# Designing an antibody Fv against a phasin domain-containing protein

The target is a phasin domain-containing protein from Syntrophus sp.

Target sequence: MDSKFMGKQMLQYNKTSFEKSFSTMVNMQNNAEKMFQFWLHQTKGFPEEGRNFMFEWIDFYKKLRDDYKTSVDEGYRKMEEFLSGDHKEV

Starting Fv, numbered sequentially along its heavy (HC) and light (LC) chains: VH: EVQLQQSGPELVKPGASVKVSCKASGYSLGFRSAYWVKQNHGESLEWIAYIFTFFGVAFYNQKFQGKATVTLDKSSSTAFMHLNSLTSEDSAVYYCARGRSSYDFWGQGTLVTVSA VL: QAVVTQESALTTSPGETVTLTCRSSTGAITDNHNVNWVQEKPDHLFSGLIGVLNFRNPGVPARFSGSLTGDKAVLTITGAQTEDEAIYFCALEEGRDWVFGGGTKLTVL

In silico complex, binder last:
């Protein structure tokens, strides 16, 4: 069995595992954000400006988190390209 | 009372640069994000950039990396977008927008025309 | 690459309920997506109607509501009025990128 072929299979497994873990984390964070937004929406007297400011920070965090995911995806693509070199039949 | 006042129309030659301004009033610019959007011929919209105004950190659509640069001047409550190396494909109406995780208030748009 | 698809045009009458749809080429639109609805009135007058978690932006009439139905995002105008004649865009945030639909021109006769 070709070592580069095995490396490609292990890389795909690792990539899929990362994608599932990341998606699970995002879902959990989205659920927490939804609960927080509904709580703030129900709270009388909480300043609208303060509420908006907290949501701007949440949106900023989400951009950073998703930028990290993009960087990891690029890393997987480059590793996939590296492992696509010459392949000898066995 | 929230208003986003953009700079006026620009007519420029290919290869030139333009700087579009977006002055915010009725709110504190440093506490709300700003977005830049391009409206092409035929009404399509493209996101260009997002700037987190508290720190002045920007995120760009890959299509506009190197084409657009967004900046912020908190003292004048104004956001800016600089477009370089203009071509006829850059002719469009450009908008700034404010949002809470989205686009709630928009500027009036800035028409940029590159050569006839 | 994601493509966001909307009806190109819809016609309704004053007082009727109309629904506008928004679909993504990459899969179902869920509450993990940030979906926005934006109105363009004549002379490039843009305003946001619906934002995150389908909350209505301040000052937007209650007749506008956003929802997720099946695999798509939906904007519902309950009791359409003549001033609602406009172009309606959905915008979908996937990852760090925003993608706009082609817009739906709503005519109110």
């Amino acid at each position: 069995m070709d070592s580069k072929f095995m490396g490609k299979q292990m890389l795909q497994y690792n990539k899929t595992s990362f994608e599932k873990s990341f998606s699970t984390m995002v879902n959990m964070q989205n659920n927490a954000e939804k609960m927080f937004q509904f709580w703030l929406h129900q709270t009388k007297g909480f300043p609208e400006e303060g509420r908006n400011f907290m949501f701007e920070w949440i949106d900023f965090y989400k951009k950073l988190r998703d930028d990290y995911k993009t960087s990891v995806d690029e890393g997987y693509r480059k590793m996939e390209e590296f492992l696509s070199g010459d392949h000898k039949e066995v | 009372e929230v208003q986003l006042q953009q700079s006026g129309p620009e007519l420029v030659k290919p290869g030139a640069s333009v700087k579009v301004s977006c002055k915010a009033s009725g709110y504190s610019l440093g506490f709300r994000s700003a977005y830049w959007v391009k409206q092409n011929h035929g009404e399509s919209l493209e996101w260009i950039a997002y700037i987190f105004t508290f720190f002045g950190v920007a995120f760009y659509n890959q299509k506009f990396q190197g084409k657009a640069t967004v900046t912020l001047d908190k003292s004048s409550s104004t956001a800016f977008m600089h477009l370089n190396s203009l071509t006829s494909e850059d002719s469009a109406v450009y908008y700034c927008a404010r949002g809470r995780s989205s686009y709630d208030f928009w500027g009036q748009g800035t028409l940029v025309t590159v050569s006839a | 690459q994601a493509v966001v698809t909307q009806e190109s045009a819809l016609t309704t009458s004053p007082g009727e309920t109309v629904t506008l749809t928004c679909r993504s080429s990459t899969g179902a639109i869920t509450d993990n997506h940030n979906v926005n609805w934006v109105q363009e009135k004549p002379d490039h007058l843009f305003s946001g109607l619906i934002g995150v978690l389908n909350f209505r932006n301040p000052g937007v009439p209650a007749r506008f509501s956003g929802s997720l139905t099946g695999d798509k995002a939906v904007l519902t105008i309950t009791g359409a009025q003549t001033e609602d004649e406009a172009i309606y865009f959905c915008a979908l945030e996937e990852g760090r990128d925003w993608v706009f639909g082609g817009g739906t021109k709503l005519t109110v006769l």

Every structure and binding verdict here comes from computation, not from experiment.

## The heavy-chain loops and their light-chain neighbours

Design 1. What happens on changing HC phenylalanine 54 to valine and LC glycine 95 to histidine?

Prediction: The score is about level, so the starting design remains the running best. Valine keeps the contact with target Phe53, loses Trp57 and forms a backbone hydrogen bond to target Glu56. LC His95 finds no lasting partner. An aromatic ring seems dispensable at HC 54.

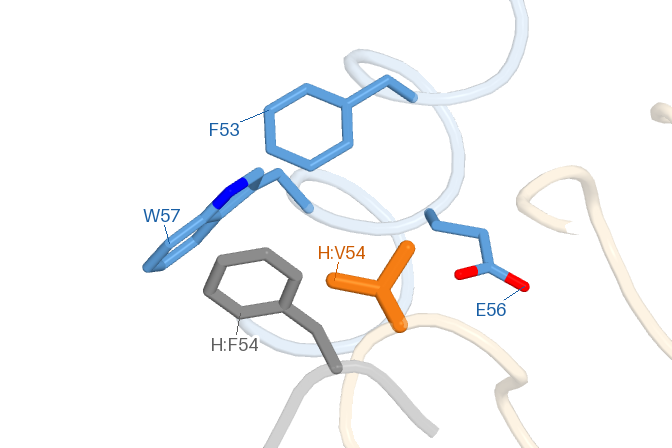
HC phenylalanine 54 to valine beside target Phe53, Glu56 and Trp57, with the old side chain gray, the new one orange and target residues blue. The close-ups each come from a single predicted structure, whose polar contacts are dashed; only those that persist from model to model count as bonds in the text.

Design 2. What follows from changing HC phenylalanine 31 to glycine and HC arginine 100 to histidine?

Prediction: This is expected to be a stronger binder and becomes the running best. HC His100 rests against target Asn52 and Phe55, as arginine did, and adds a hydrogen bond to Asn52. HC Gly31 gives up the contact with target Phe53. A compact polar ring may suit the neighbouring amide and aromatic groups, but neither replacement is tested alone.

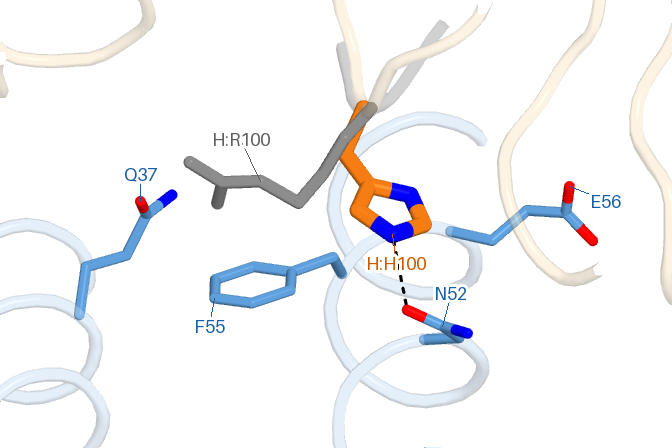
HC arginine 100 to histidine, with target Asn52, Phe55 and Glu56.

Design 3. How does the Fv fare on changing HC phenylalanine 55 to glutamate and LC leucine 53 to tyrosine?

Prediction: Little changes by the score, and neither replacement is kept. HC Glu55 loses the ring's contacts with target Glu56, Trp57 and Phe60. LC Tyr53 stays against target Lys34 and trades Gln37 for a hydrogen bond to Glu33. The effects may cancel, or both may be small.

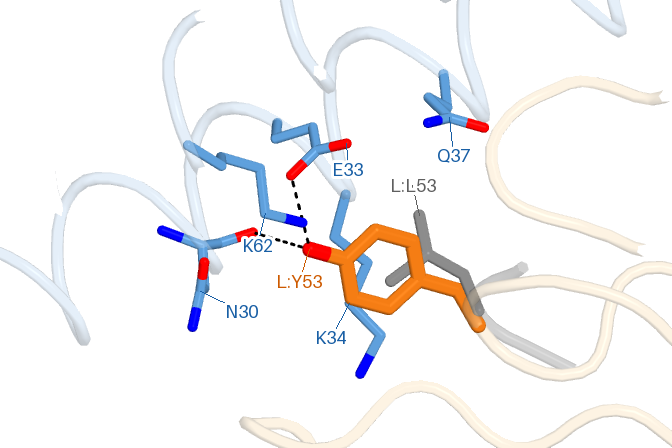
LC leucine 53 to tyrosine, with target Glu33, Lys34 and Gln37.

Design 4. What does HC serine 101 to lysine do?

Prediction: It is expected to make little difference and is not kept. A salt bridge replaces the hydrogen bond to target Asp59, but lysine also approaches target Lys62. Repulsion there may offset the attraction.

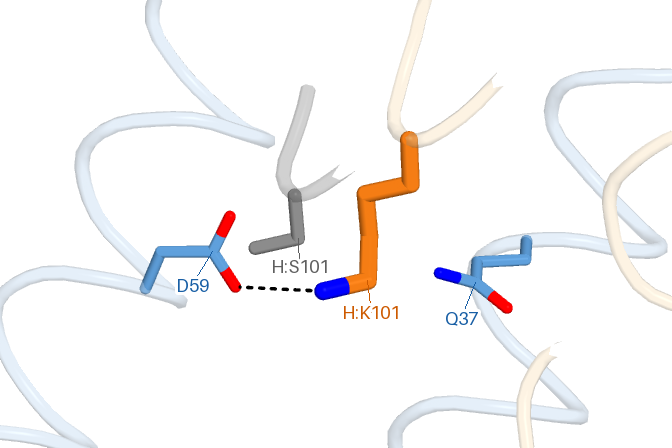
HC serine 101 to lysine, with target Gln37 and Asp59.

## HC loop 2 and the surrounding contacts

Design 5. What is the effect of HC phenylalanine 52 to isoleucine?

Prediction: It is expected to hurt, so phenylalanine stays. The ring spans target Glu56, Asp59, Phe60 and Lys63, about two helical turns, whereas isoleucine reaches only Glu56 and Phe60. HC Phe54 and HC Phe55 also lose backbone hydrogen bonds to target Glu56. Hydrophobicity alone appears insufficient without the ring's breadth.

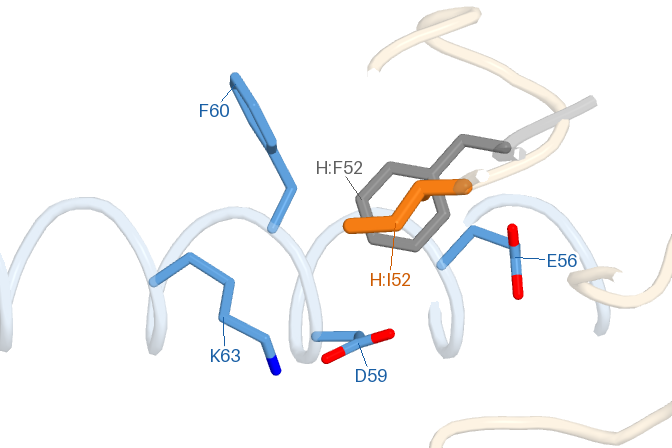
HC phenylalanine 52 to isoleucine, with target Glu56, Asp59, Phe60 and Lys63.

Design 6. What comes of combining HC phenylalanine 52 to valine, HC phenylalanine 54 to lysine, LC asparagine 32 to serine and LC glycine 95 to tyrosine?

Prediction: The predicted loss is large, and the running best stands. The Fv shifts on the target. HC Val52 misses target Phe60 and Lys63, HC Lys54 leaves target Asn52 and Phe53, and LC Ser32 lacks the hydrogen bonds to target Asn27 and Asn30. LC Tyr95 reaches target Val26, apparently too little to offset losses on both chains.

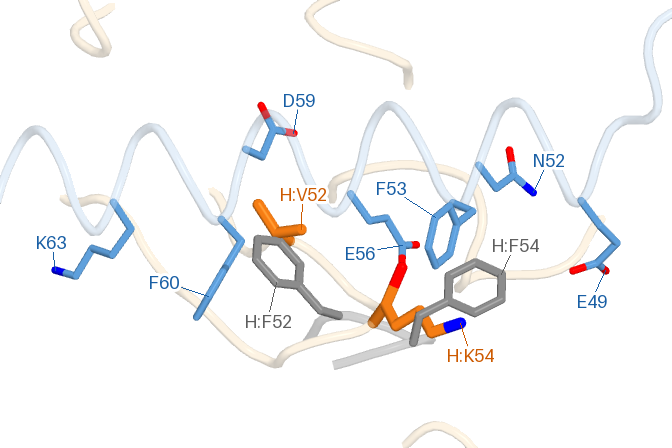
HC phenylalanine 54 to lysine and HC phenylalanine 52 to valine, with target Phe53, Glu56, Phe60 and Lys63.

Design 7. What about HC tyrosine 27 to leucine, HC serine 28 to threonine, HC phenylalanine 59 to proline and LC phenylalanine 55 to glycine?

Prediction: The design is inferior by the score and is dropped. Three rings leave the interface: HC Tyr27 from target Glu49, HC Phe59 from target Phe60 and Lys63, and LC Phe55 from target Gln37, Phe38 and His41. That lost packing probably outweighs the new backbone hydrogen bond between HC Thr28 and target Asn52.

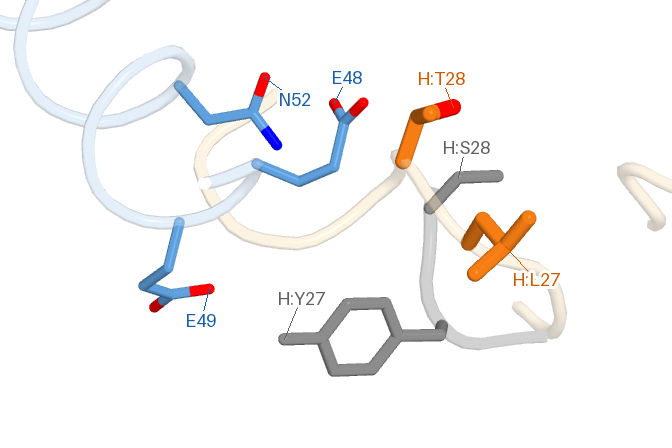
HC serine 28 to threonine and HC tyrosine 27 to leucine, with target Glu48, Glu49 and Asn52.

Design 8. How do HC phenylalanine 54 to leucine and HC histidine 100 to tyrosine perform together?

Prediction: The result is expected to be a weaker binder and is set aside. HC Leu54 still meets target Phe53 and Glu56, while the larger HC Tyr100 reaches target Glu33 and Asp59. Both positions lose target Asn52, including histidine's hydrogen bond, which may explain the decline.

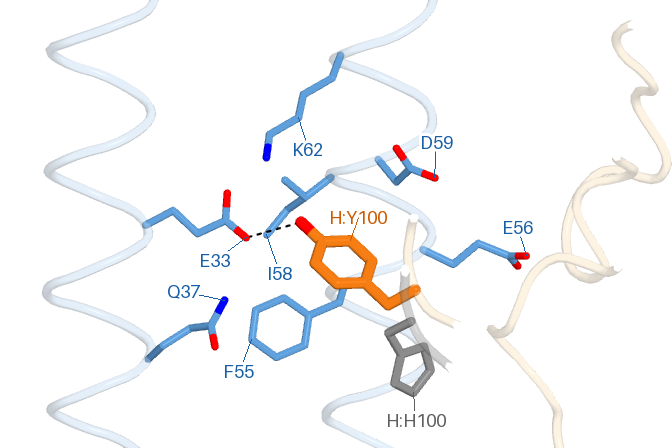
HC histidine 100 to tyrosine, with target Glu33, Phe55 and Asp59.

Design 9. What results from HC tyrosine 50 to phenylalanine, HC valine 57 to threonine, LC aspartate 31 to glutamine and LC glycine 95 to leucine?

Prediction: The combination is far inferior by the score and is discarded. The Fv cannot be placed reliably, so no new contacts can explain this. In the running best, HC Tyr50 meets target Lys63, HC Val57 meets target Phe60, and LC Asp31 makes a salt bridge with target Lys34 that neutral glutamine cannot form.

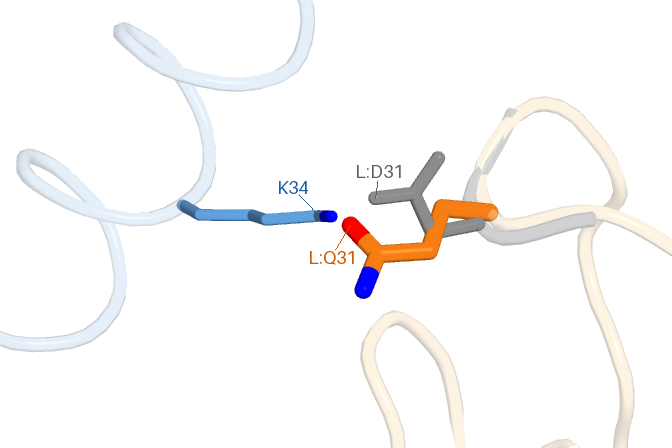
LC aspartate 31 to glutamine near target Lys34, overlaid on the earlier design's pose.

## HC loop 1

Design 10. What does HC serine 28 to threonine do alone?

Prediction: It roughly ties with the running best and is not kept. Threonine hydrogen-bonds to target Glu48, which serine simply lies against. The tie suggests that design 7 suffers from its other replacements.

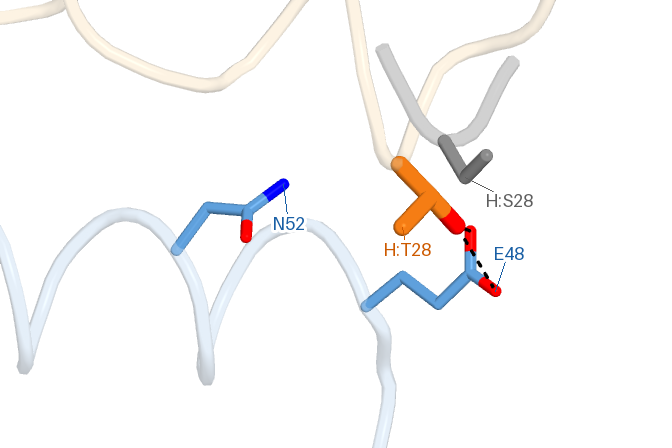
HC serine 28 to threonine, with target Glu48 and Asn52.

Design 11. What happens with HC serine 33 to tyrosine and HC phenylalanine 59 to tryptophan?

Prediction: The pair is expected to hurt and is left behind. HC Tyr33 exchanges serine's hydrogen bond to target Glu56 for one to Asp59. HC Trp59 keeps target Lys63 but loses Phe60. Either larger side chain may fit its site less well.

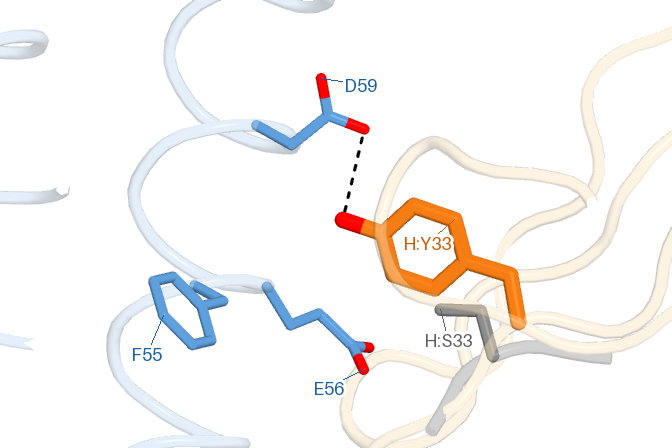
HC serine 33 to tyrosine, with target Phe55, Glu56 and Asp59.

Design 12. How does HC arginine 32 to tryptophan fare?

Prediction: It is superior by the score and joins the running best. Arginine only grazes target Asn52, while tryptophan settles against it. Next door, HC Ser33 gains a backbone hydrogen bond to target Glu56, although HC Tyr27 and HC Phe54 lose some packing. This lone replacement earns the credit, perhaps because its flat ring covers Asn52 and steadies the loop.

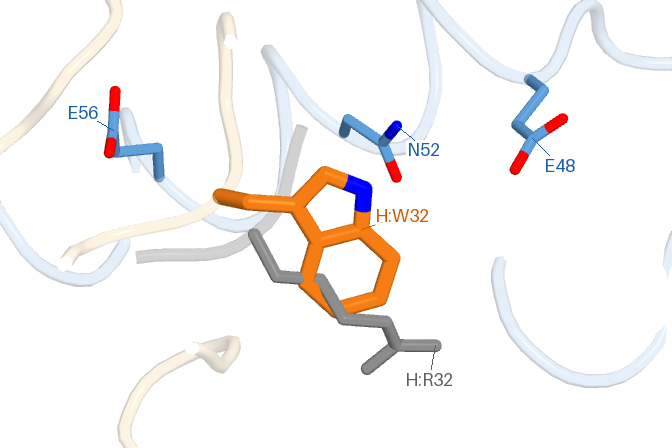
HC arginine 32 to tryptophan, with target Glu48, Asn52 and Glu56.

## Along the target helix from Asn52 to Asp67

Design 13. What follows from HC isoleucine 51 to leucine and LC arginine 96 to threonine?

Prediction: There is a predicted loss, and the pair is not kept. LC Thr96 still touches target Lys63 but lacks arginine's salt bridge with target Asp67. HC 51 only brushes target Glu56 with either side chain. The missing bridge could matter, but so could a change in how HC 51 supports its loop.

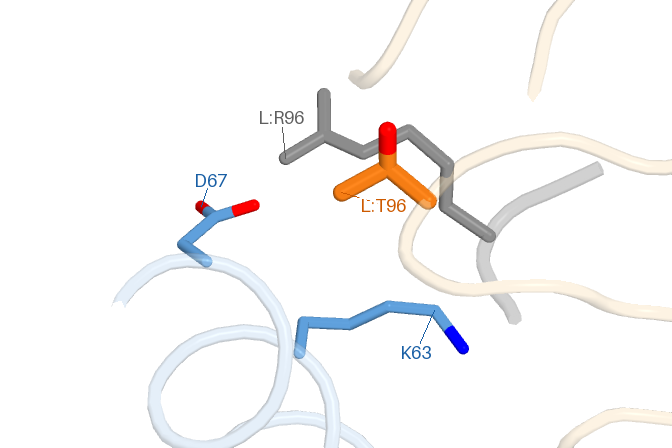
LC arginine 96 to threonine, with target Lys63 and Asp67.

Design 14. What is the effect of HC tryptophan 32 to histidine, HC phenylalanine 52 to leucine, HC histidine 100 to asparagine and LC leucine 53 to threonine?

Prediction: This is expected to be a much weaker binder, so the running best holds. HC Asn100 preserves histidine's contacts. However, HC His32 scarcely reaches target Asn52, HC Leu52 loses target Asp59 and Lys63, and LC Thr53 leaves target Lys34 and Gln37. Shrinking several packing residues is the likely cause, consistent with designs 5 and 12.

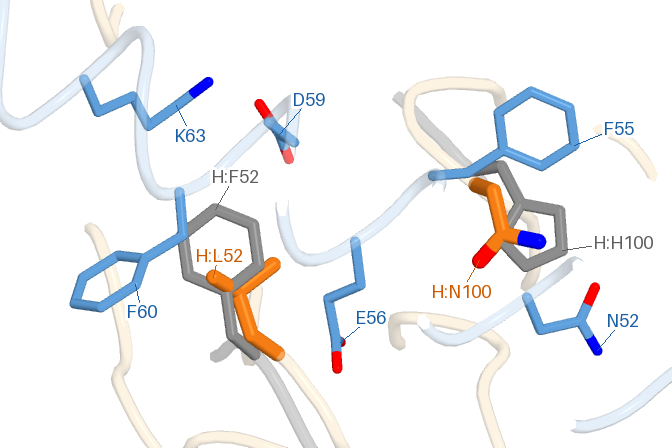
HC phenylalanine 52 to leucine and HC histidine 100 to asparagine, with target Asn52, Phe55, Glu56 and Phe60.

Design 15. What comes of HC phenylalanine 54 to leucine, HC glycine 56 to asparagine, HC serine 102 to glycine and LC arginine 96 to threonine?

Prediction: A predicted gain carries all four into the running best. HC Leu54 keeps target Phe53 and adds packing against Glu56, to which HC Thr53 gains a hydrogen bond. HC Asn56 and HC Gly102 have no persistent target partner, and LC Thr96 again loses the bridge to target Asp67. The leucine and threonine also occur in designs 8 and 13, respectively, so context seems to matter. The contacts do not fully explain this gain.

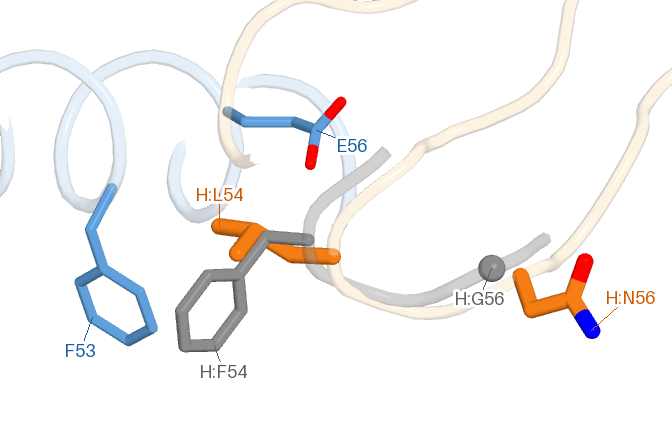
HC phenylalanine 54 to leucine and HC glycine 56 to asparagine, with target Phe53 and Glu56.

Design 16. What about HC threonine 53 to isoleucine, HC valine 57 to isoleucine, HC serine 101 to aspartate and LC threonine 96 to valine?

Prediction: The set is inferior by the score and is dropped. HC Ile53 has no hydroxyl to bond with target Glu56, and HC Leu54 loses its backbone bond there. HC Asp101 forms salt bridges with target Lys62 and Lys63 but sits near negatively charged Asp59. HC Ile57 and LC Val96 keep the earlier contacts, so the lost bonds or the repulsion are plausible causes.

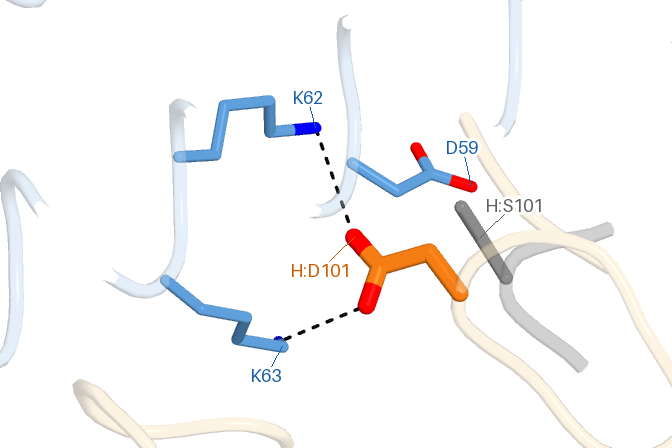
HC serine 101 to aspartate, with target Asp59, Lys62 and Lys63.

Design 17. How do HC leucine 54 to arginine and LC aspartate 31 to valine perform?

Prediction: They are expected to hurt greatly, and neither is kept. Despite its complementary charge, HC Arg54 loses contact with target Glu56, and HC Ser33 loses its hydrogen bonds there too. LC Val31 removes the salt bridge with target Lys34. Either disruption could contribute.

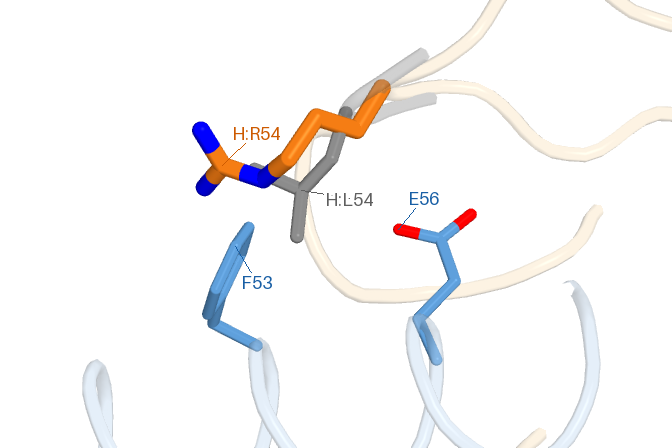
HC leucine 54 to arginine, with target Phe53 and Glu56.

Design 18. What results from HC leucine 54 to proline and HC histidine 100 to aspartate?

Prediction: A large predicted loss leaves the running best unchanged. No dependable bound arrangement emerges, so any explanation is tentative. Proline lacks a backbone NH and may distort the loop at target Glu56, while HC Asp100 may be repelled by the nearby acidic target residues.

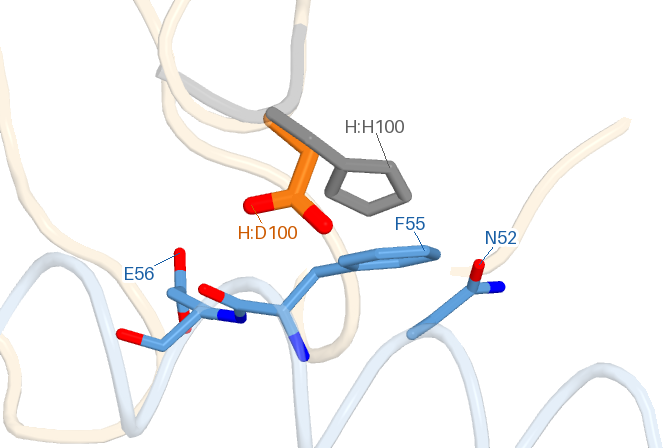
HC histidine 100 to aspartate near target Asn52, Phe55 and Glu56, overlaid on the earlier design's pose.

## The whole interface

Design 15 is the best overall and is expected to be a much stronger binder than the start, with moderate confidence in its modelled interface. It accumulates the replacements from designs 2, 12 and 15: HC Gly31, Trp32, Leu54, Asn56, His100 and Gly102, plus LC Thr96.

Final Fv: VH: EVQLQQSGPELVKPGASVKVSCKASGYSLGGWSAYWVKQNHGESLEWIAYIFTLFNVAFYNQKFQGKATVTLDKSSSTAFMHLNSLTSEDSAVYYCARGHSGYDFWGQGTLVTVSA VL: QAVVTQESALTTSPGETVTLTCRSSTGAITDNHNVNWVQEKPDHLFSGLIGVLNFRNPGVPARFSGSLTGDKAVLTITGAQTEDEAIYFCALEEGTDWVFGGGTKLTVL

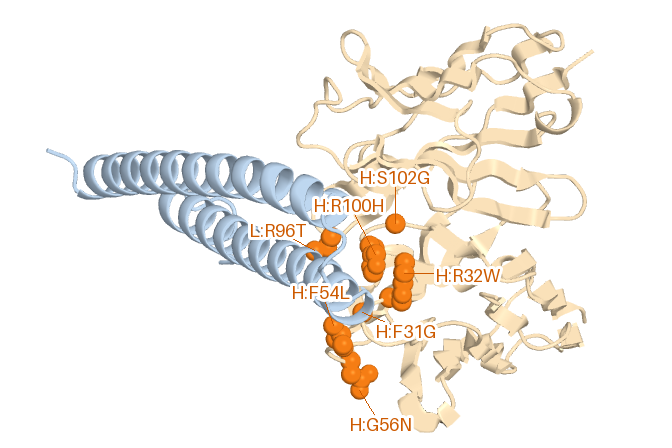
The final complex, with the target pale blue, the binder pale orange and side chains that differ from the start as orange spheres.

The predictions favor a broad aromatic ring at HC 52, lying along the target helix from Glu56 to Lys63, and tryptophan at HC 32 against target Asn52. Single replacements support both.

Combined replacements suggest the rest. Target Glu56 appears to want small hydroxyl side chains at HC 33 and HC 53, along with backbone hydrogen bonds. A hydrophobic residue at HC 54 suits target Phe53, histidine at HC 100 suits target Asn52 and Phe55, and phenylalanine at HC 59 suits the region around target Lys63. On the light chain, the favored designs keep aspartate at LC 31 for target Lys34 and hydrophobic side chains at LC 53 and LC 55 around target Phe38.

The predictions argue against smaller aliphatic residues at HC 52 and, less directly, against lysine, arginine or proline at HC 54 and the removal of several interface rings at once. Charge at HC 101 shows no predicted benefit, probably because the target presents both acidic and basic neighbours there.